The target is a DUF3231 family protein from Sporolactobacillus. The site is a mostly helical surface, mixing hydrophobic and polar side chains, with a short loop at one end.

Target sequence: MPNVMEIAGSAIQRLGSFVDTQKLPITIGEAMSCWTYSAYLDGVIVHEQIALNTTKDRELLQLFKDAVQVARSHKKEVNEFMKQEGIVMPEGTQDKPVSDPDAIPNGVKFSDKELINTLQINLVAAMNECALFASESVRTDIGLMFFKFQVDKMLLGQQSKKLAQKKGWFQMPPAYNSPGLD

Starting minibinder, 69 residues: DAGFLATPEGRRKFSRLNSEINRYFFGGDGDLEDVLDAAEDFLDLAAENDNVDPDAVEELREYIEDVLS

Predicted structure:
């Protein structure tokens, strides 16, 4: 299957390289946006690695593999940018080793529904943060970087939602039936 | 030019996009077509920026439409 995410990433990179041969000074807000997103990705990657060690559902495994790949790509890109700009990077986290899903004690083992629900929450949080960081950017290269990140997370969010619907892991809010409407 | 999204118009488009994302992914009352429309409005704004390659914007537009449809 052609990798449409790589095609979109290439288009966004061309936008960035076209934009700026003379950089504005980075603002405190922009530096903090980059730092915050990089630190956020560390927590996301840990959760996604735990999910890879937990679920035995093949489709959910693939979704989390894709999510880890995207998060690592974003972390690499934002950290390379921070290094180029002289921004102190957050302390990283250690990768979780590959582990046996059957060895997880019941009291700490997440269900597939719990794993995908947390992934969806984290993906929407990332979409919202990237939108905020992009809209507050003074430098166009930073704004486009966060827009690219938002698009990647939105596409994972759609994949996650489709899988959750297919598996019955999605909960629709019940219709509210107010006592005053009787 | 560098903060094309910090303008009042840019903030309105991102506010709409965030609202549609939250309605679609959290609220259950959203429509994917409304998310796509909000993303298209942002891409239209990006394409008006002289520092942005319009061919790259069009490629991204087609990608979003293909994957989310």
């Amino acid at each position: 299957m052609p990798n449409v995410m790589e095609i979109a990433g290439s288009a966004i990179q061309r936008l960035g390289s076209f934009v700026d041969t003379q950089k504005l000074p980075i603002t405190i807000g922009e530096a903090m946006s980059c730092w915050t997103y990089s630190a956020y990705l560390d927590g996301v990657i840990v959760h996604e690695q735990i999910a890879l060690n937990t679920t035995k559902d093949r489709e959910l495994l693939q979704l989390f593999k894709d999510a880890v790949q995207v998060a690592r790509s974003h972390k690499k890109e934002v950290n390379e940018f921070m290094k180029q700009e002289g921004i102190v990077m957050p302390e990283g986290t250690q990768d979780k080793p590959v582990s046996d899903p059957d060895a997880i004690p019941n009291g700490v083992k997440f269900s597939d529904k719990e794993l995908i629900n947390t992934l969806q929450i984290n993906l929407v949080a990332a979409m919202n943060e990237c939108a905020l960081f992009a809209s507050e950017s003074v430098r166009t290269d930073i704004g486009l970087m966060f827009f690219k990140f938002q698009v990647d997370k939105m596409l994972l969010g759609q994949q996650s939602k489709k899988l959750a619907q297919k598996k019955g892991w999605f909960q629709m809010p019940p219709a509210y039936n107010s006592p005053g409407l009787d | 030019d560098a903060g094309f999204l910090a303008t009042p118009e840019g903030r309105r488009k991102f506010s709409r996009l965030n609202s549609e994302i939250n309605r679609y992914f959290f609220g259950g009352d959203g429509d994917l077509e409304d998310v796509l429309d909000a993303a298209e409005d942002f891409l239209d704004l990006a394409a008006e920026n002289d520092n942005v390659d319009p061919d790259a914007v069009e490629e991204l537009r087609e990608y979003i439409e293909d994957v989310l449809s």

Every verdict on binding here comes from a prediction, and the structures too are computed rather than measured. The binder has an N-terminal loop and three helices, and each trial makes its substitutions on the best design so far.

Trial 1 is F42L+L60K+Y63H+L68N. The binder's F42 and L60 rest on target F147, Y63 on target L155, and L68 on target M154 and Q158. The predicted effect on binding is strongly unfavorable. No reliable pose emerges, so I can only infer that too much hydrophobic surface goes at once.

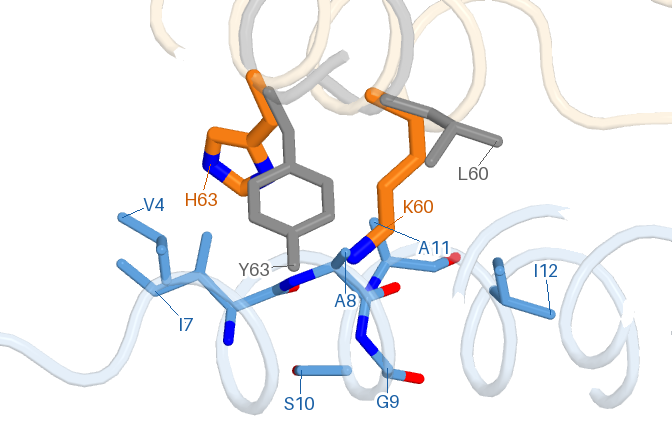
L60K and Y63H laid onto the earlier pose near target I7, A11 and I12, with old side chains gray, new ones orange and target residues blue. Here and below, any dashes link polar atoms that lie close in one sampled model; the description keeps to bonds found in a majority of the models.

Trial 2 is D53I+I64Y. Binder loop residue D53 has no steady partner, while I64 in helix 3 touches target V151. The computed effect on binding is sharply negative. Again the binder cannot be placed with confidence; tyrosine may be too bulky here, though D53I could also contribute.

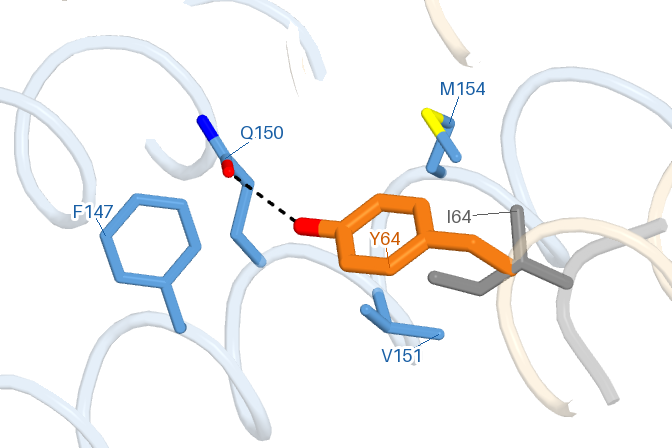
I64Y with target F147, Q150, V151 and M154.

Trial 3, L5F+A6E, changes the N-terminal loop, where L5 lies against target A134 and S135 and A6 makes a backbone hydrogen bond to S135. By the model's reckoning, this is a stronger binder, and both substitutions carry forward. F5 keeps target A134 and reaches G143 and F147, while E6 trades the hydrogen bond for contact with target V138. The ring plausibly fills space above the small alanine and glycine, but either change could be responsible.

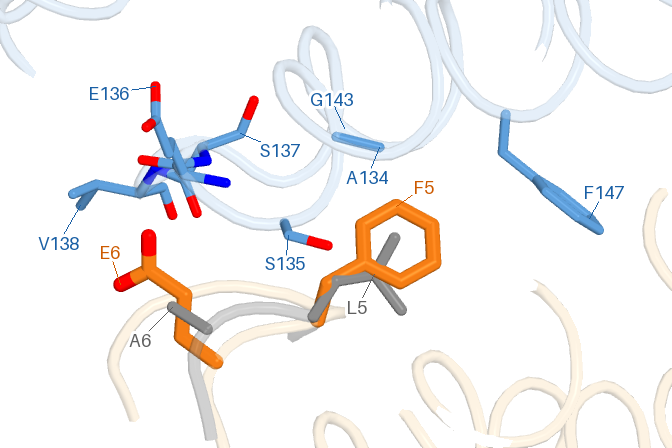
L5F and A6E with target A134, V138, G143 and F147.

Let's talk about trial 4, E6Q+A39S. E6 leans on target V138, and A39 in helix 2 has no lasting contact. The pair is predicted to help binding and is kept. Q6 hydrogen-bonds to the target backbone at S135 and S137, while S39 stays unengaged. An amide can donate hydrogen bonds to backbone carbonyls and a carboxylate cannot, which makes Q6 the likelier contributor.

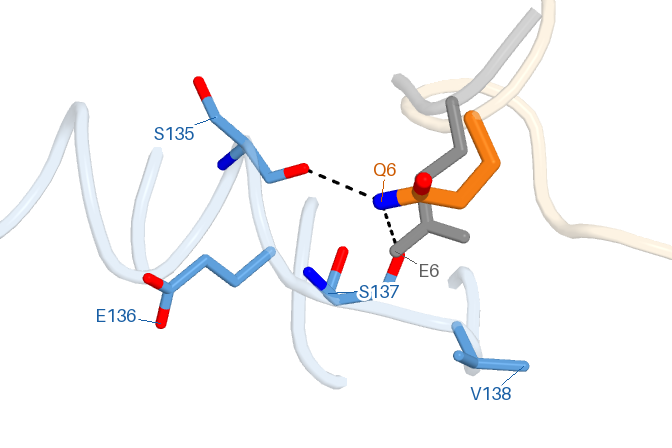
E6Q beside target S135 through V138.

Trial 5 is N51D+V67R. Loop residue N51 only grazes the target around F18 and T140, and V67 in helix 3 touches target L155. Predicted verdict against the target: favorable, so both stay. D51 settles against target T140, R67 keeps L155, and the binder's last two residues gain backbone hydrogen bonds to target Q158 and K162. Arginine's long aliphatic stem can probably stand in for valine.

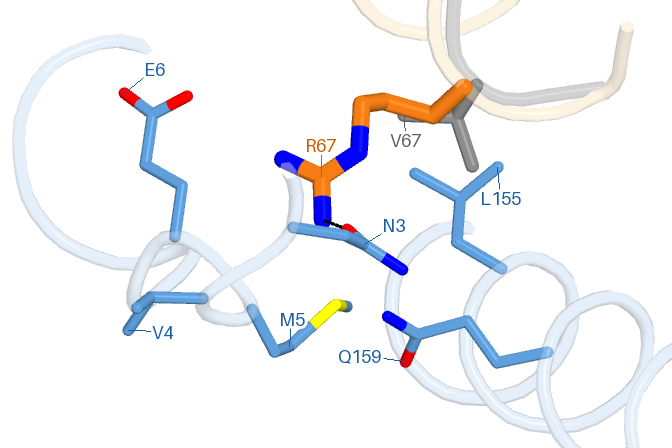
V67R with target L155, Q159 and N3 through E6.

Trial 6 is D29S+I64R. D29 sits in a binder loop without a steady partner, and I64 meets target V151. The prediction comes out unfavorable for binding. R64 still reaches V151, but the pose shifts and the binder's F5 loses target G143 and L144. A long, charged side chain may fit this hydrophobic spot poorly.

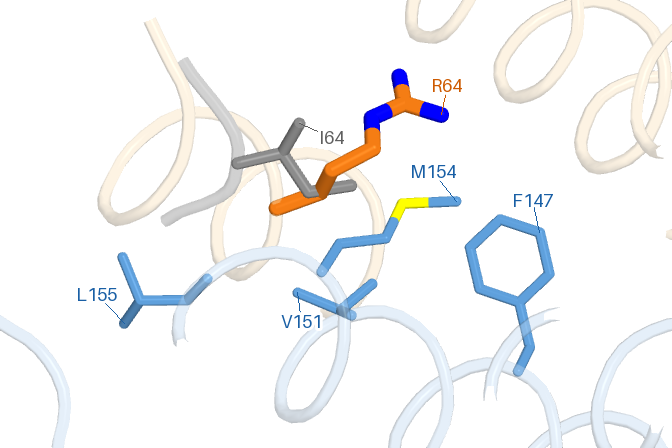
I64R with target F147, V151, M154 and L155.

Trial 7 is F5Y+F25M+A56V+E59D. F5 covers target A134, G143 and L144; F25 in helix 1 covers target M127, M154, G157 and Q158. In helix 3, A56 touches target R14 and L15, and E59 forms a salt bridge with R14. The modelled effect on binding is negative. Most of these contacts survive and Y5 adds a hydrogen bond to target G143, but the pose shifts and binder F4 loses its backbone bond to target T140. The contacts single out no culprit.

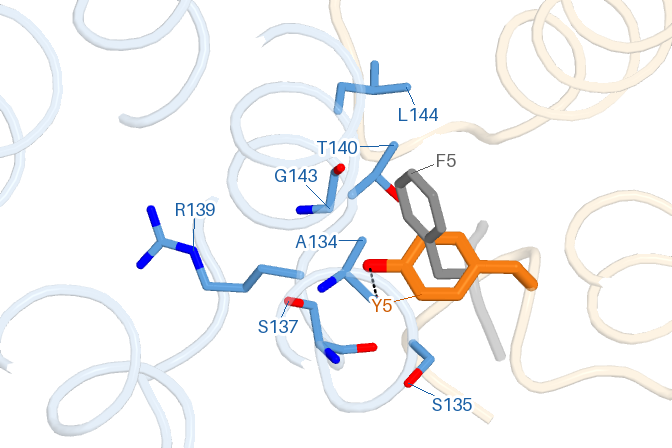
F5Y with target A134, S135, G143 and L144.

Trial 8 is F25L+D29H+L43E+P54A. Besides F25 and the unengaged D29, it replaces L43, which lies on target F147, and P54, on target F18. The model rates this a much weaker binder than the best design so far. L25 keeps only target M154 and Q158, and the other new residues make no steady contact. Shrinking the ring and offering a carboxylate to a phenylalanine both look costly.

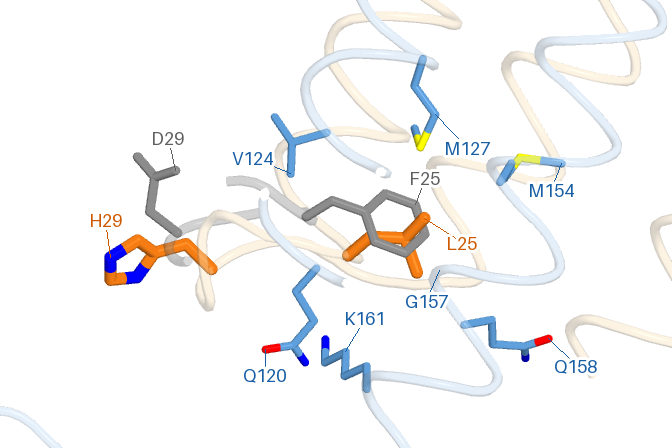
F25L and D29H with target M127, M154, G157 and Q158.

Take trial 9, G3W+F5W+F25H+F42L. G3 pairs its backbone with target V138, F5 and F25 occupy their patches, and F42 touches target F147. The set is expected to hurt binding badly. Both tryptophans find contacts, L42 retains F147, and H25 hydrogen-bonds to target Q120, but it leaves M154, G157 and Q158. The backbone bond to target T140 also goes. Apparently the new contacts don't make up for the old.

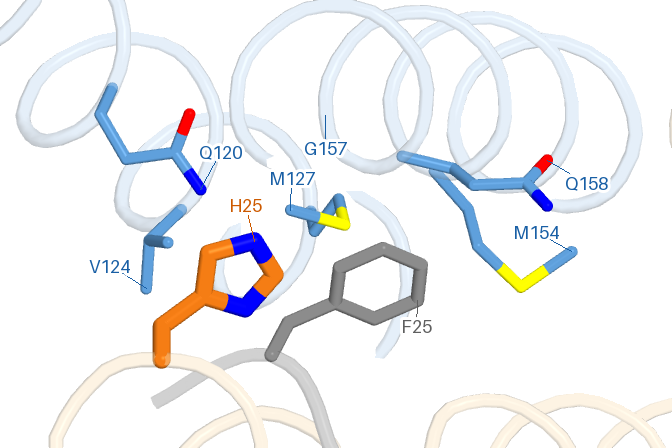
F25H with target Q120, V124, M127 and M154.

Trial 10, A56M+I64W, enlarges two helix 3 residues: A56, against target R14 and L15, and I64, against target V151. Computed verdict: strongly unfavorable. M56 now meets target L144 instead, W64 adds target M154, and helix 1 loses hydrogen bonds to target N128 and Q158. My guess is that the extra bulk changes how the bundle seats.

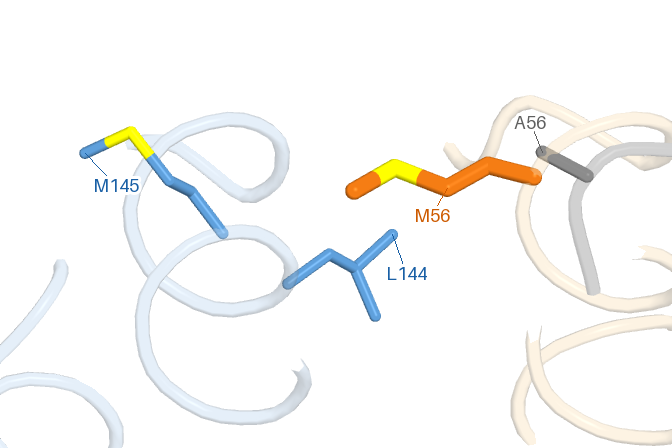
A56M with target L144 and M145, the old binder laid onto the new pose.

Trial 11 is Y24F+V52A. Y24 in helix 1 lies along target Q158 and K161 and hydrogen-bonds to Q158, while loop residue V52 touches target L144. The predicted effect on binding is very unfavorable. F24 retains only a backbone bond to K161, and A52 just brushes target L15 and F18. The missing hydroxyl is a plausible cause, although this trial cannot separate it from the smaller loop residue.

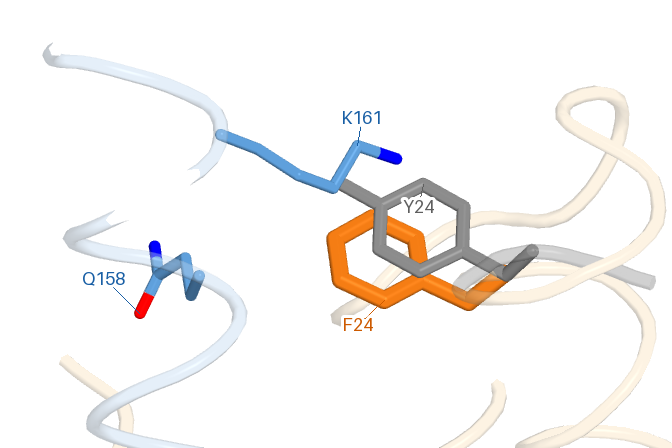
Y24F with target Q158 and K161.

Trial 12 is D1S+F4V+N18Q+F25Y. D1 has no steady partner, F4 holds target T140, N18 in helix 1 touches target A131 and hydrogen-bonds to Q150, and F25 fills its usual patch. The computed effect on binding is positive, and all four carry forward. S1 skims target L24, V4 keeps T140 and Q18 keeps Q150. Y25 preserves the ring's contacts and adds hydrogen bonds involving backbone at target G157 and K161. That may explain the gain, though nothing isolates it. Binder Y24 loses its bond to target Q158, so that bond seems dispensable here.

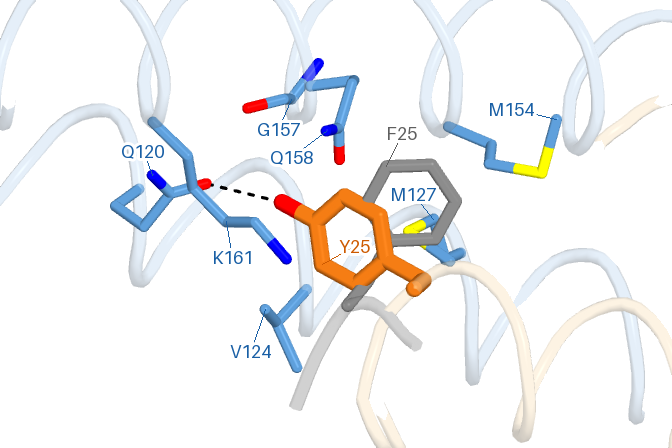
F25Y with target M127, M154, G157, Q158 and K161.

Trial 13 is L32R+L60P. L32 in helix 2 hardly reaches target M154 and L155, while L60 in helix 3 rests on target L144 and K148. By the model's reckoning, the variant binds about as well as the best design so far, which stays in place. R32 remains marginal and P60 keeps L144. Proline usually strains a helix, and the contacts don't explain the tolerance.

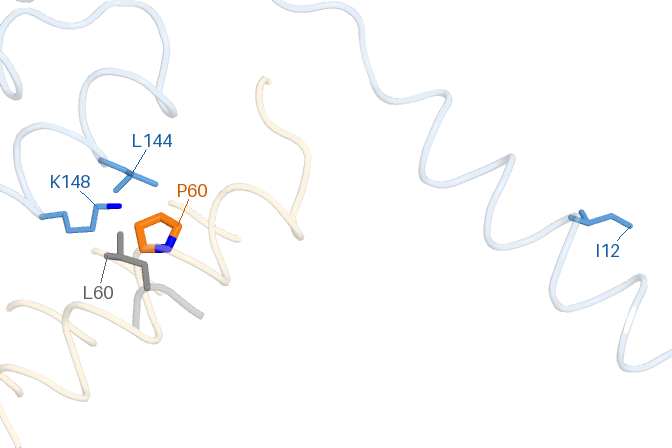
L60P with target I12, L144 and K148.

Consider trial 14, A2P+V52A. A2 grazes target V138, and V52 now lies against target L15 and T140. The pair leaves predicted binding about the same and isn't kept. P2 still grazes V138, and A52 only skims T140, where binder D51 gains contact. This points toward Y24F as the problem in trial 11, though the background has changed since.

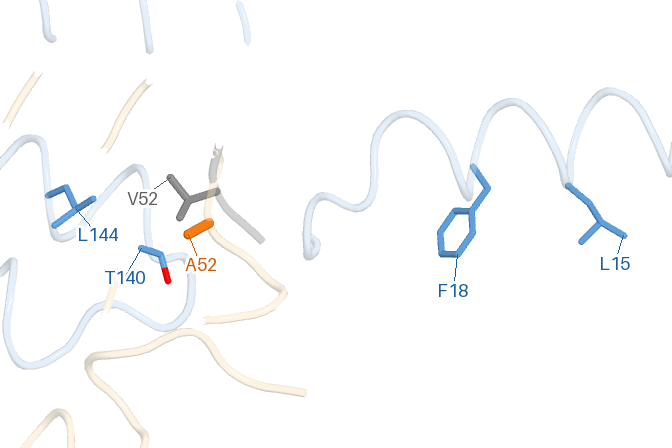
V52A with target L15, F18, T140 and L144.

Trial 15 is F42M+D50N. F42 in helix 2 by now has just a glancing contact with target L144, and loop residue D50 has nothing steady. Modelled verdict: strongly unfavorable. M42 reaches target F147 and N50 stays free, but the binder's V4 and F5 lose target T140. Perhaps the F42 ring supports the binder's own fold and so positions its N-terminal loop.

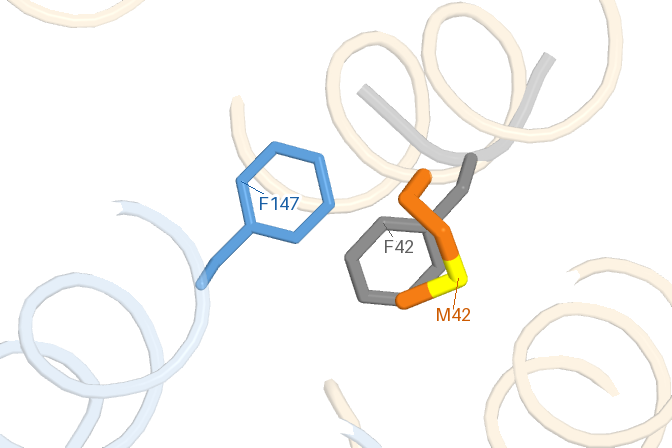
F42M with target F147, the old binder laid onto the new pose.

Trial 16 is G3S+I64H. G3 has its backbone bond to target V138, and I64 currently touches target F147. The prediction shows essentially no effect on binding, and neither is kept. S3 hydrogen-bonds to target T140 as V4 lets go of it, which may be an even trade. H64 meets target F147 and V151; it is smaller than tyrosine, arginine or tryptophan, so size may be the constraint there.

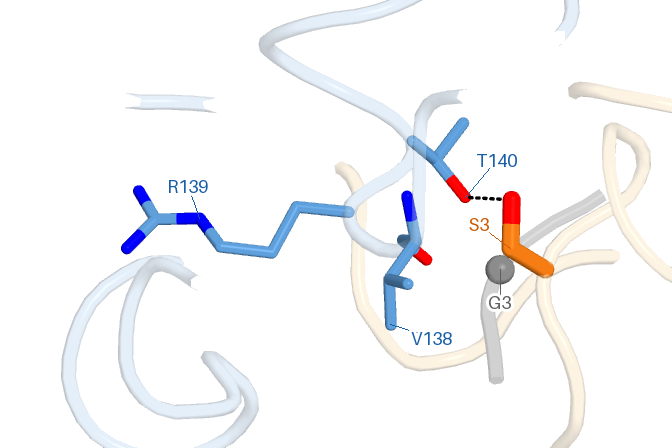
G3S with target V138, R139 and T140.

Trial 17 is F5I+I21W+Y25Q+D50N. F5 spans target A134, T140, G143 and L144, I21 in helix 1 touches target M154, Y25 holds the patch around target G157, and D50 is free. The expected effect on binding is heavily negative. I5 retreats to target A134 and S135, and Q25 keeps only target M127 and M154. W21 adds target F147 and V151, but that probably cannot offset the two lost rings.

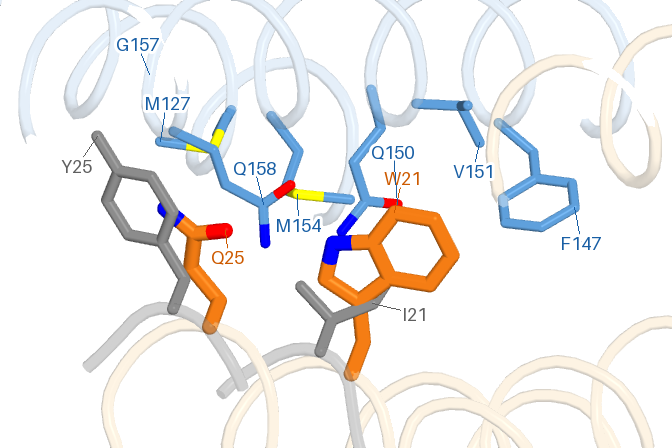
Y25Q and I21W with target M127, F147, V151, M154 and G157.

Trial 18 is F5Y+F26W. F5 sits as before, and F26 in helix 1 touches target V124. The model finds this about as good a binder as the best design so far, so it isn't adopted. W26 keeps V124, and Y5 keeps its patch while hydrogen-bonding to the target backbone at G143 and L144. Bonds to target S135 and G157 disappear, possibly cancelling the gain.

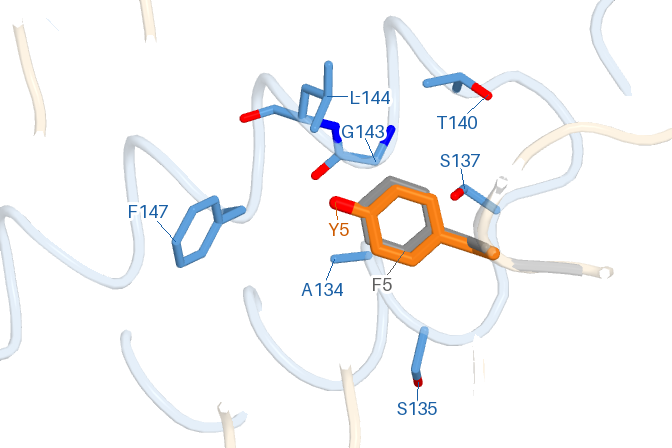
F5Y with target A134, T140, G143 and L144.

The overall best is the design from trial 12, which differs from the start by D1S+F4V+L5F+A6Q+N18Q+F25Y+A39S+N51D+V67R. It is predicted to bind far better than the starting design, with a confidently modelled interface.

Final sequence: SAGVFQTPEGRRKFSRLQSEINRYYFGGDGDLEDVLDASEDFLDLAAENDDVDPDAVEELREYIEDRLS

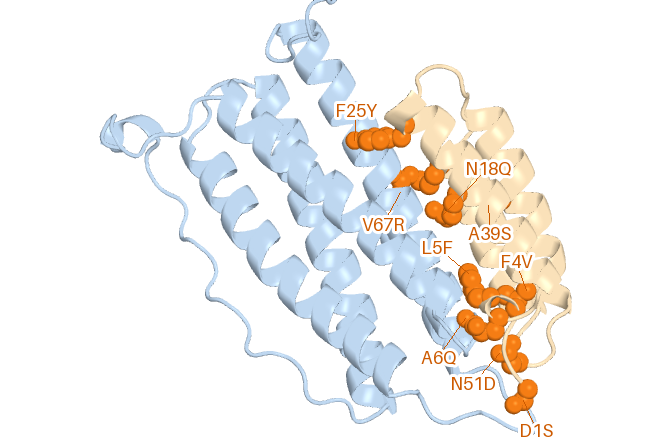
The whole final complex, with the target pale blue, the binder pale orange and side chains that differ from the start as orange spheres.

So what does this target want? The predictions favor two aromatic anchors on the binder: phenylalanine or tyrosine at position 5, over target A134, G143 and L144, and tyrosine or phenylalanine at 25, against target M127, M154 and G157. Between them, the binder's F14, L17, L43 and I64 surround target F147 with hydrophobic side chains. Binder Y24 and F42 also look worth keeping.

The favored polar contacts are binder Q6 to the target backbone at S135 through S137, Q18 to target Q150, and D51 to target T140. Charges pair up as well, with binder D53 and E59 on target R14, and binder R67 on target D152.

The predictions argue against methionine, leucine, histidine or glutamine at binder position 25, losing the ring at 42, an acid at 43, and very large side chains at 64. Each of those came with other substitutions, so treat them as patterns to test one at a time.